# Designing a nanobody against 5-formyltetrahydrofolate cyclo-ligase

The target is 5-formyltetrahydrofolate cyclo-ligase from Gammaproteobacteria.

Target sequence: MSSRTILRNQCRTLREQLSGAERRQASLQICRRIRTSAYYWAASHLAVFWPMDSTEVDLRELLGSALRHGKRCYLPVMRSARKMVFVRYRATTELYLNDYGIPEPRYLGRDMLAPALLDLVCVPLLGFDRSGTRLGAGGGYYDRAFSFKLDESAAKPRLLGVAFANQELGGIARAPWDVPLGAIATERELIECAASRDSAQE

Starting nanobody, numbered sequentially: EVQLVESGGGLVQTGDSLRLSCAASGSDVSNDPMAWFRQAPGKQRELVARVSKSGKIDYADFAKVRFTISRDTAKQTVYLQMSSLRPEDTAVYYCAVLRILRSYWGQGTQVTVSS

Folding the sequences together gives this model.
Amino acid sequence: MSSRTILRNQCRTLREQLSGAERRQASLQICRRIRTSAYYWAASHLAVFWPMDSTEVDLRELLGSALRHGKRCYLPVMRSARKMVFVRYRATTELYLNDYGIPEPRYLGRDMLAPALLDLVCVPLLGFDRSGTRLGAGGGYYDRAFSFKLDESAAKPRLLGVAFANQELGGIARAPWDVPLGAIATERELIECAASRDSAQE
Amino acid sequence: EVQLVESGGGLVQTGDSLRLSCAASGSDVSNDPMAWFRQAPGKQRELVARVSKSGKIDYADFAKVRFTISRDTAKQTVYLQMSSLRPEDTAVYYCAVLRILRSYWGQGTQVTVSS
Repeated sequence: MSSRTILRNQCRTLREQLSGAERRQASLQICRRIRTSAYYWAASHLAVFWPMDSTEVDLRELLGSALRHGKRCYLPVMRSARKMVFVRYRATTELYLNDYGIPEPRYLGRDMLAPALLDLVCVPLLGFDRSGTRLGAGGGYYDRAFSFKLDESAAKPRLLGVAFANQELGGIARAPWDVPLGAIATERELIECAASRDSAQE
Repeated sequence: EVQLVESGGGLVQTGDSLRLSCAASGSDVSNDPMAWFRQAPGKQRELVARVSKSGKIDYADFAKVRFTISRDTAKQTVYLQMSSLRPEDTAVYYCAVLRILRSYWGQGTQVTVSS
């Protein structure tokens, strides 16, 4: 079993240690931290994720706020060959379970947006470190979708990791194909990663 | 590049009013969203008010009733009128030009509200 697989299992266990009530409260606090940040208010095209189960951060309150604030919102849809597309979500959008039991919107080609046209992307993860390295579920969907940022790190979108605070790790070995996060939002803080500082710098 | 200079902060008493000003210079800032943020000691910087390119205004919940943002595009200046100030409003107030890749910030102006 790879060291990353062992680490993923440890992170899943840590996340499950929170009660359902604690996760719900933490999710609301995460939504508030994102909604008060410059990342959120600079963005017109926002991607979030629908929680896959009750253990994942729930961004649905943020999604509702973003729609009321006039943002164009998108959800990821997994396609064959580890390809992920981003599909427009509106207040009237109906979701249905796909073959993997994951809620996704029905969509047409015009409802898709290329990853490079997004402004801010909320990225799910199992573990993170403060340098912006994340440990995902192992499918590589976000790394593949945003691989262009490895050559154009200053290009949009901004990648914002979303996690509970107890998912922080001491350090994660970064592979050359891993796309780093610019920031990470937890219920306790908004972490600016080293390559993406938003303090009063000139 | 964009430079921002805030002014109008100071020490006031609970219930007082203050008007903050932010003068922008550099690249054409009249087309960018502009905002006021604040940061109290030990706390995360948070939105106070924002005005979009189209003139749409958004307020944080704590600011909705007591604060008013406005913009003078001819002077490239944004204002924050603060009324009924409370000790919890004590913070450094920052003006920002919001851009996706890099937002620009002023140096900040201190507002202190004594009880």

All structures and binding effects here are predictions from computer models, not measurements.

## Trial 1

The nanobody's CDR2 residue Asp58 packs against target Trp41. With Asp58 mutated to Asn, does the nanobody bind the target better or worse than the starting design?

Prediction: Better, so this variant becomes the current lead. Asn58 still meets Trp41. Binder Leu98 gains contact with target Ala38, and binder Leu101 gains a backbone hydrogen bond to target Arg158, while binder Gln44 loses its bond to target Arg33. A neutral amide may be easier to bury beside an aromatic ring than a charged carboxylate.

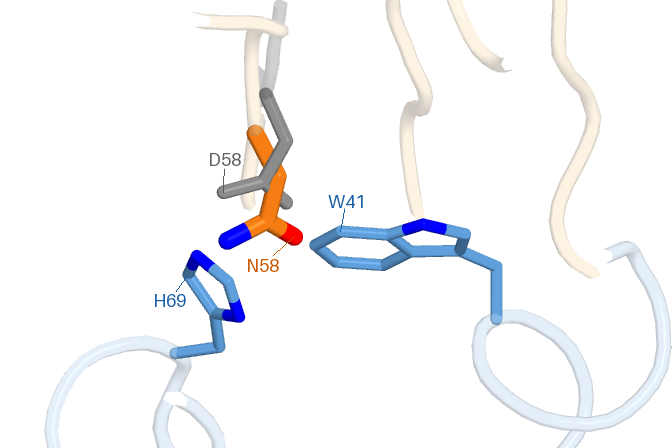
Asp58 to Asn near Trp41 and His69, with the old side chain gray, the new one orange and target residues blue. In every panel, a dashed line is a polar contact in that particular model; the description keeps to bonds found in a majority of the models.

## Trial 2

In CDR3, Leu98 rests on target Ala38, Trp41 and Ala42. Is the Leu98 to Tyr variant a stronger binder than the current lead?

Prediction: No, it is far weaker. No reliable binding arrangement emerges. Tyrosine's rigid ring may be too bulky for this hydrophobic patch on the helix.

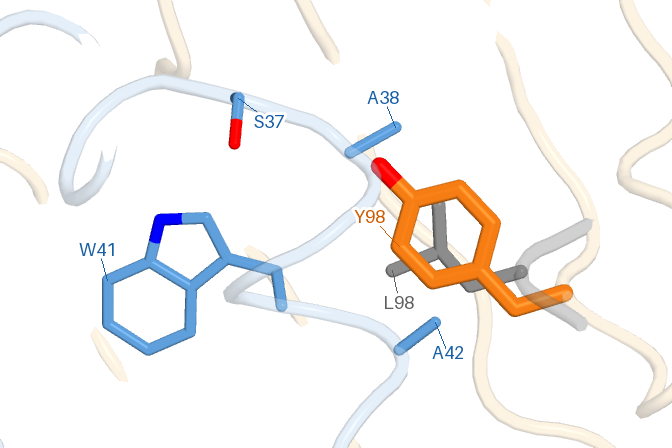
Leu98 to Tyr, overlaid on the lead's pose, near target Ala38, Trp41 and Ala42.

## Trial 3

The mutations are Asn58 to Thr, Leu98 to Arg and Arg102 to Tyr. Asn58 and Leu98 both touch target Trp41, while Arg102 in CDR3 has no lasting contact. True or false: this variant binds less tightly than the current lead.

Prediction: True, much less tightly. Its placement on the target is uncertain. A charge in Leu98's nonpolar site is a plausible cause, though any of the three could contribute.

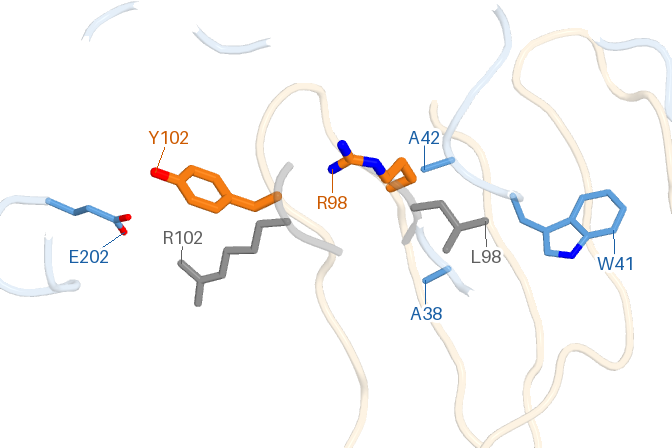
Leu98 to Arg and Arg102 to Tyr, overlaid on the lead's pose, near target Trp41 and Glu202.

## Trial 4

Lys56 in CDR2 grazes target His69 and Gly70, Asn58 meets target Trp41, and Ile100 in CDR3 lies against target Asp119 and Lys156. Would Lys56 to Arg, Asn58 to Gly and Ile100 to Gly together impair recognition?

Prediction: Yes, severely. The model finds no convincing complex. The glycines remove packing surface and may loosen both loops.

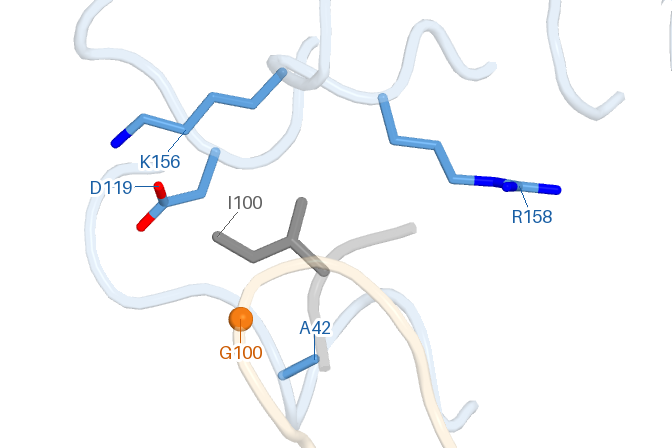
Ile100 to Gly, overlaid on the lead's pose, near target Asp119 and Lys156.

## Trial 5

Next come Lys56 to His, Leu98 to Val and Ile100 to Arg. The old residues lie by the target's His69, Trp41 and Lys156, respectively. Is the combination worth making?

Prediction: Probably not; binding falls sharply. No dependable pose is found. Valine may not reach the helix, and arginine may be repelled by target Lys156 and Arg158, but these effects cannot be separated.

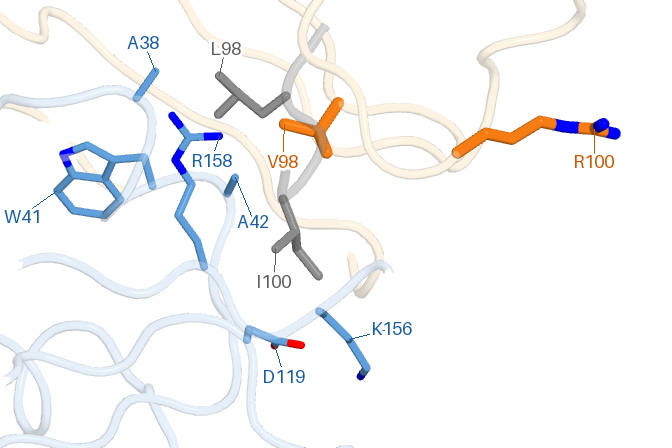
Leu98 to Val and Ile100 to Arg, overlaid on the lead's pose, near target Trp41, Asp119 and Lys156.

## Trial 6

CDR3 receives Arg99 to Asn, Ile100 to Val and Ser103 to Thr. Arg99 brushes target Ala42, Ile100 packs on target Asp119 and Lys156, and Ser103 just reaches target Ala38. Does this variant hold the target better or worse than the current lead?

Prediction: Better, and all three mutations carry forward. The backbones of Asn99 and Val100 now hydrogen-bond to target Arg158, replacing the bond from binder Leu101. Val100 keeps the Asp119 contact, and Thr103 settles against Ala38. Shorter side chains at 99 and 100 may let the loop approach Arg158, though no single mutation can take the credit.

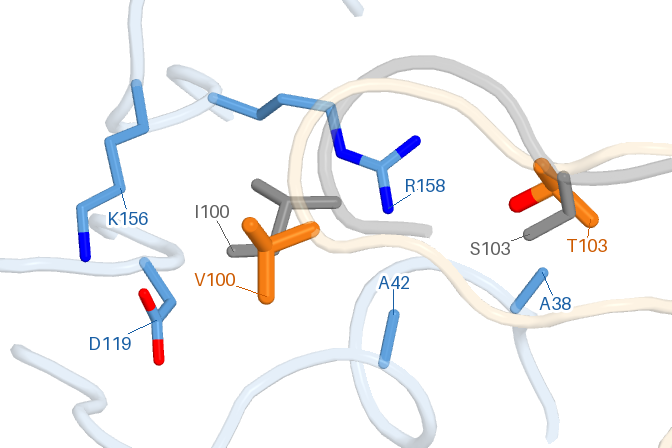
Ile100 to Val and Ser103 to Thr near target Ala38, Asp119 and Arg158.

## Trial 7

Leu98 still covers target Ala38, Trp41 and Ala42. Does Leu98 to Asp give a stronger binder?

Prediction: No, a far weaker one. The nanobody has no well-defined position. Aspartate branches like leucine, but burying its charge against nonpolar residues is probably costly.

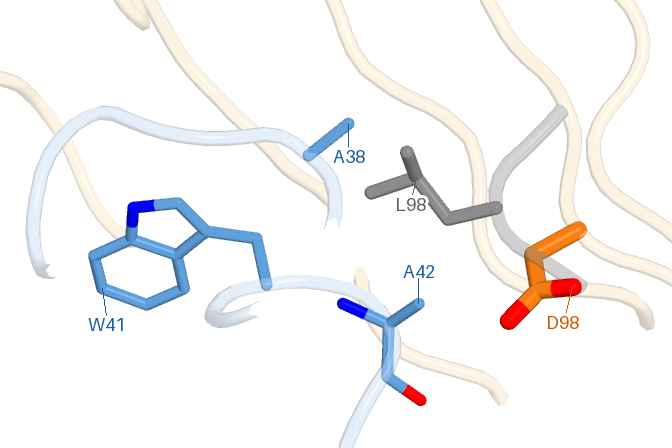
Leu98 to Asp, overlaid on the lead's pose, near target Ala38, Trp41 and Ala42.

## Trial 8

Arg50 in CDR2 packs on target Trp41 and hydrogen-bonds to its backbone. True or false: the Arg50 to Val variant binds less tightly than the current lead.

Prediction: False; binding is roughly equal, and the lead keeps Arg50. Valine retains the packing without the hydrogen bond, suggesting that this bond adds little overall.

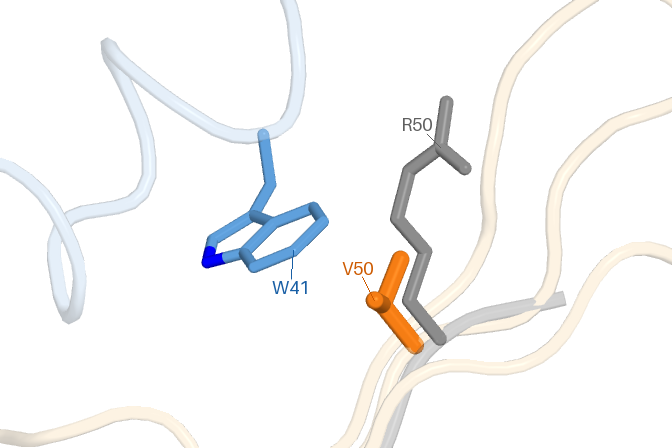
Arg50 to Val beside target Trp41.

## Trial 9

The mutations are Arg50 to Leu, Asn99 to Ile and Thr103 to Ile. The old residues contact the target's Trp41, Arg158 and Ala38, respectively. Would recognition suffer?

Prediction: Yes, greatly. No trustworthy complex forms in the model. The isoleucines may disturb CDR3's shape, although Leu50 cannot be ruled out.

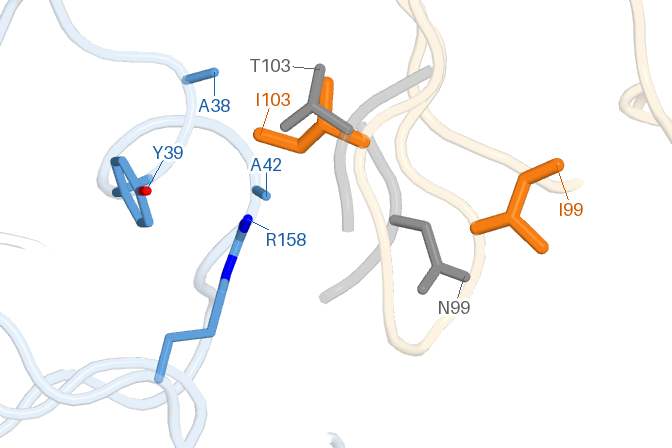
Thr103 to Ile and Asn99 to Ile, overlaid on the lead's pose, near target Ala38 and Arg158.

## Trial 10

Arg50 meets target Trp41, Leu101 in CDR3 leans on target Ala155 and Lys156, and Thr103 touches target Ala38. Are Arg50 to Leu, Leu101 to Asn and Thr103 to Trp worth combining?

Prediction: Probably not; binding drops steeply. The binding geometry is unresolved. Asparagine gives up hydrophobic surface and tryptophan may crowd the helix, but neither is tried alone.

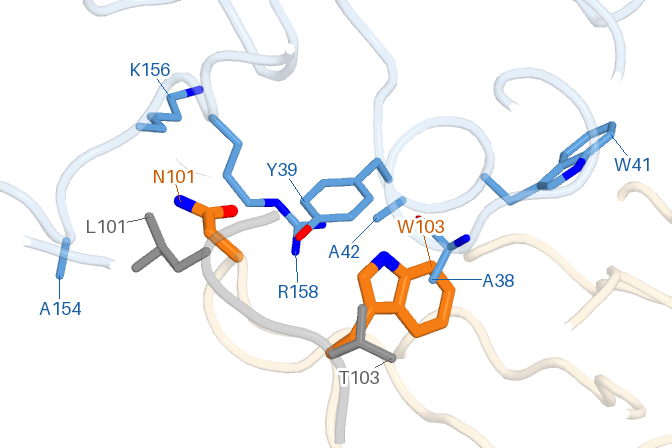
Leu101 to Asn and Thr103 to Trp, overlaid on the lead's pose, near target Ala38 and Lys156.

## Trial 11

Leu98 sits against target Ala38, Trp41 and Ala42. Does Leu98 to Phe leave the nanobody binding the target better or worse than the current lead?

Prediction: Far worse. No pose is credible. Phenylalanine is hydrophobic too, so the site seems to depend on leucine's size and shape as well.

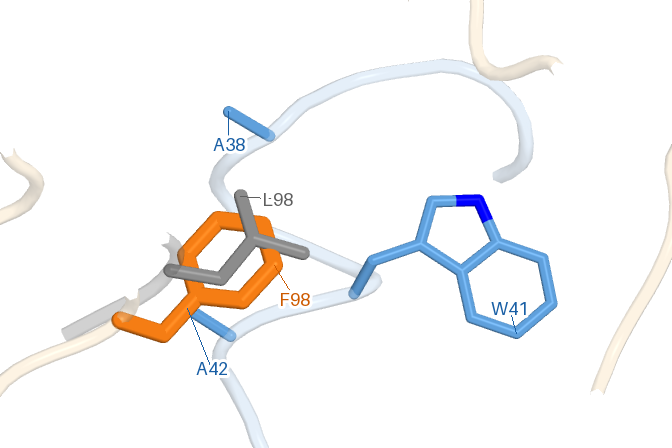
Leu98 to Phe near target Ala38, Trp41 and Ala42.

## Trial 12

This trial joins Arg50 to Asp, Lys56 to Arg and Leu98 to Tyr. Arg50 and Leu98 touch target Trp41, and in the current lead Lys56 hydrogen-bonds to the backbone of target His69. Is the variant a stronger binder?

Prediction: No, it is much weaker. The model cannot place it reliably. Tyr98, damaging alone in trial 2, may be explanation enough.

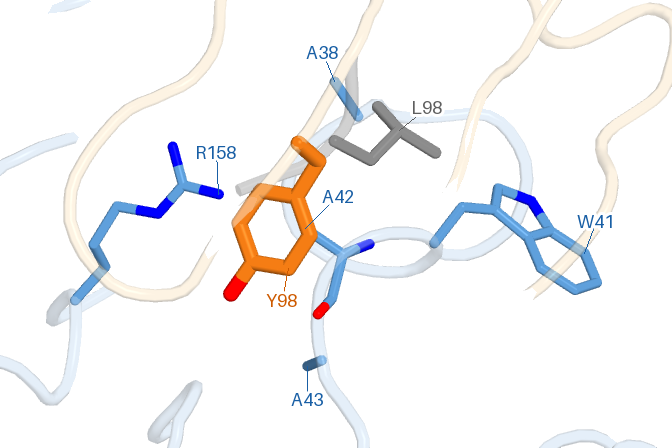
Leu98 to Tyr, overlaid on the lead's pose, near target Ala38, Trp41 and Ala42.

## Trial 13

The mutations are Arg50 to Glu, Leu101 to Phe and Arg102 to Ala. Arg50 contacts target Trp41, Leu101 meets target Ala155 and Lys156, and Arg102 skims target Arg158. True or false: this variant binds less tightly.

Prediction: True, by a wide margin. No clear interface emerges. A negative charge beside Trp41 or a ring against the target loop could be responsible.

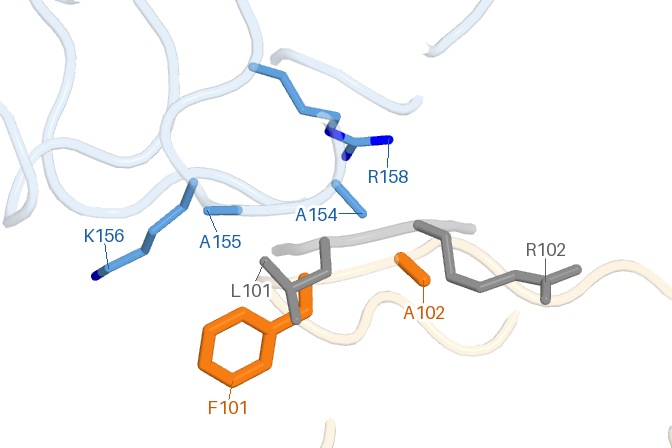
Leu101 to Phe and Arg102 to Ala, overlaid on the lead's pose, near target Lys156 and Arg158.

## Trial 14

Arg50 and Leu98 both contact target Trp41, while Leu101 rests on target Ala155 and Lys156. Would Arg50 to Tyr, Leu98 to Phe and Leu101 to Val impair recognition?

Prediction: Yes, badly. The nanobody shifts. Both rings touch Trp41, but Phe98 misses target Ala38 and Val101 has no lasting contact. Binder Lys56 loses target His69, and binder Val100 loses target Asp119 and Arg158. The rings may push the nanobody out of position.

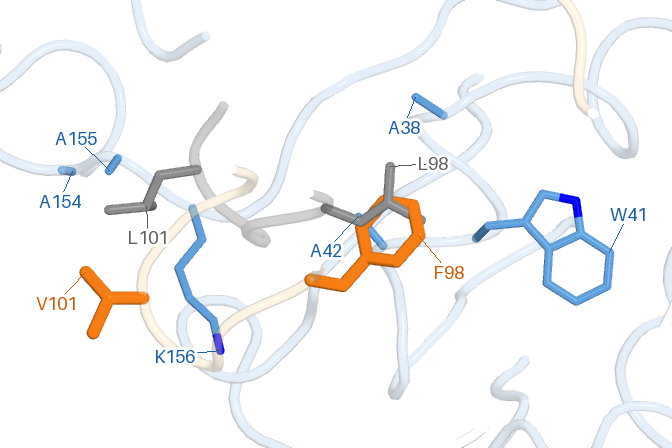
Leu98 to Phe and Leu101 to Val near target Trp41, Ala155 and Lys156.

## Trial 15

Asn99 hydrogen-bonds through its backbone to target Arg158. Is Asn99 to Tyr worth making?

Prediction: Probably not; binding falls a long way. Tyr99 loses that bond and only grazes target Ala42, while binder Leu98 and Thr103 both leave target Ala38. A large side chain may reshape the loop, disrupting even backbone contacts.

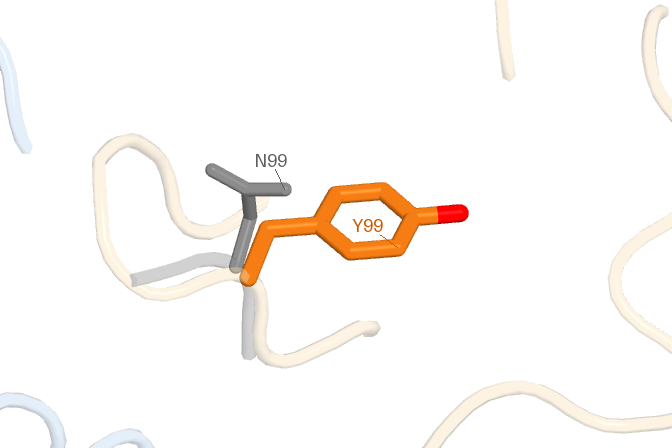
Asn99 to Tyr, with no target residue close enough to draw.

## Trial 16

Asn58 touches target Trp41, Val100 meets target Asp119 and Arg158, and Thr103 packs on target Ala38. After Asn58 to Asp, Val100 to Tyr and Thr103 to Asn, does the nanobody bind better or worse than the current lead?

Prediction: Far worse. Asp58 keeps Trp41, and Tyr100 lies on target Asp119 and Lys156 without the Arg158 bond. Asn103 makes only glancing contacts. Binder Lys56, Leu98 and Leu101 lose target His69, Ala38 and Ala155, respectively. Undoing trial 1 and unsettling CDR3 probably both contribute.

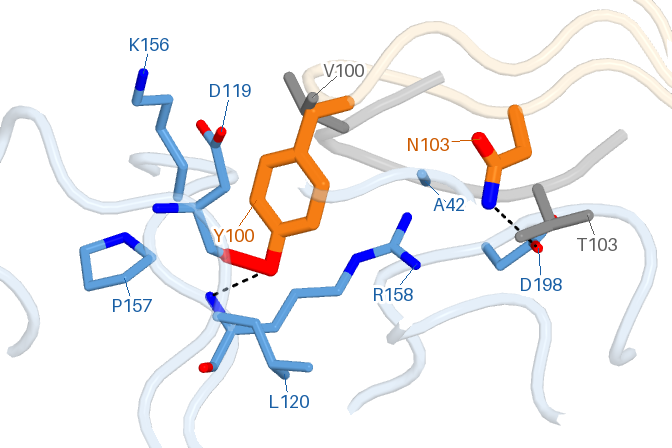
Val100 to Tyr and Thr103 to Asn near target Asp119, Lys156 and Arg158.

## Trial 17

The mutations are Ile57 to Pro, Asn58 to Gly and Leu101 to Phe. Ile57 in CDR2 makes no steady contact, Asn58 meets target Trp41, and Leu101 touches target Ala155 and Lys156. Is this a stronger binder?

Prediction: No, it is far weaker. Its pose is uncertain. Adjacent proline and glycine may distort CDR2, and Phe101 may also fit poorly.

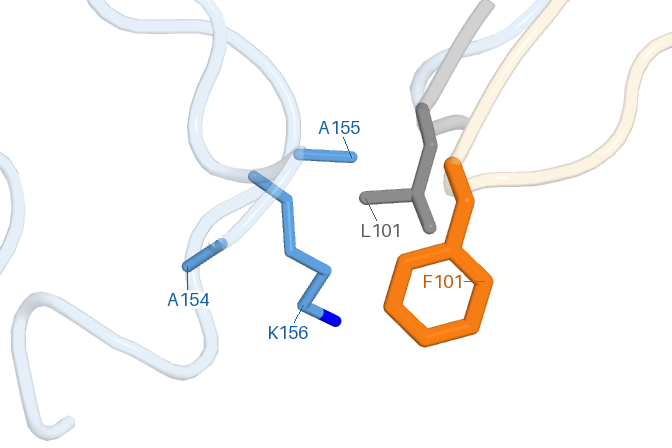
Leu101 to Phe, overlaid on the lead's pose, near target Ala154, Ala155 and Lys156.

## What this target wants from a binder

The best design comes from trial 6 and carries Asp58 to Asn, Arg99 to Asn, Ile100 to Val and Ser103 to Thr. It is predicted to bind far better than the starting nanobody, with a confidently modelled interface.

Final sequence: EVQLVESGGGLVQTGDSLRLSCAASGSDVSNDPMAWFRQAPGKQRELVARVSKSGKINYADFAKVRFTISRDTAKQTVYLQMSSLRPEDTAVYYCAVLNVLRTYWGQGTQVTVSS

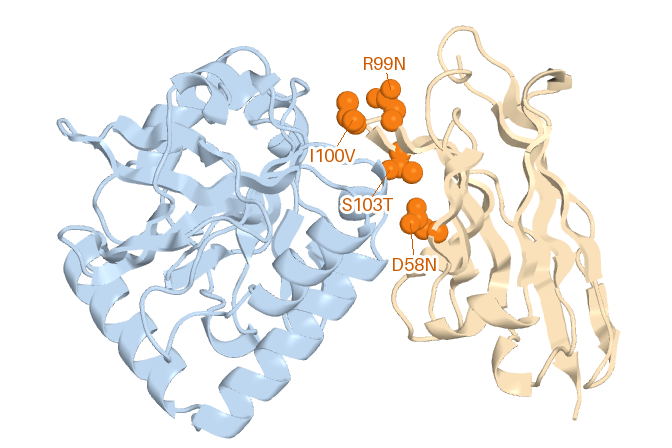
The final complex, with the target pale blue, the binder pale orange and the mutated side chains as orange spheres.

The predictions favor close, largely nonpolar packing on the target's Ala38, Trp41 and Ala42. Leucine suits binder position 98, and neutral asparagine is preferred to aspartate at 58. Position 50 accepts arginine or valine. Framework residues Phe37, Leu47 and Trp105 complete this patch, with Leu47 forming a backbone-to-backbone hydrogen bond to target Thr36, though none of them is varied.

In the rest of CDR3, the predictions favor compact Asn99 and Val100, whose backbones reach target Arg158, together with Thr103 on target Ala38 and Leu101 on target Ala155 and Lys156. At the edges, binder Lys56 bonds to the backbone of target His69, and binder Gln44 rests on target Glu189 and Leu190.

The clearest changes to avoid are aromatic rings or aspartate at 98 and tyrosine at 99, each predicted to be very damaging alone. Glycine at 58 or 100, and bulkier residues at 100, 101 or 103, also fare poorly in the models, but only alongside other mutations, so those warnings are less certain.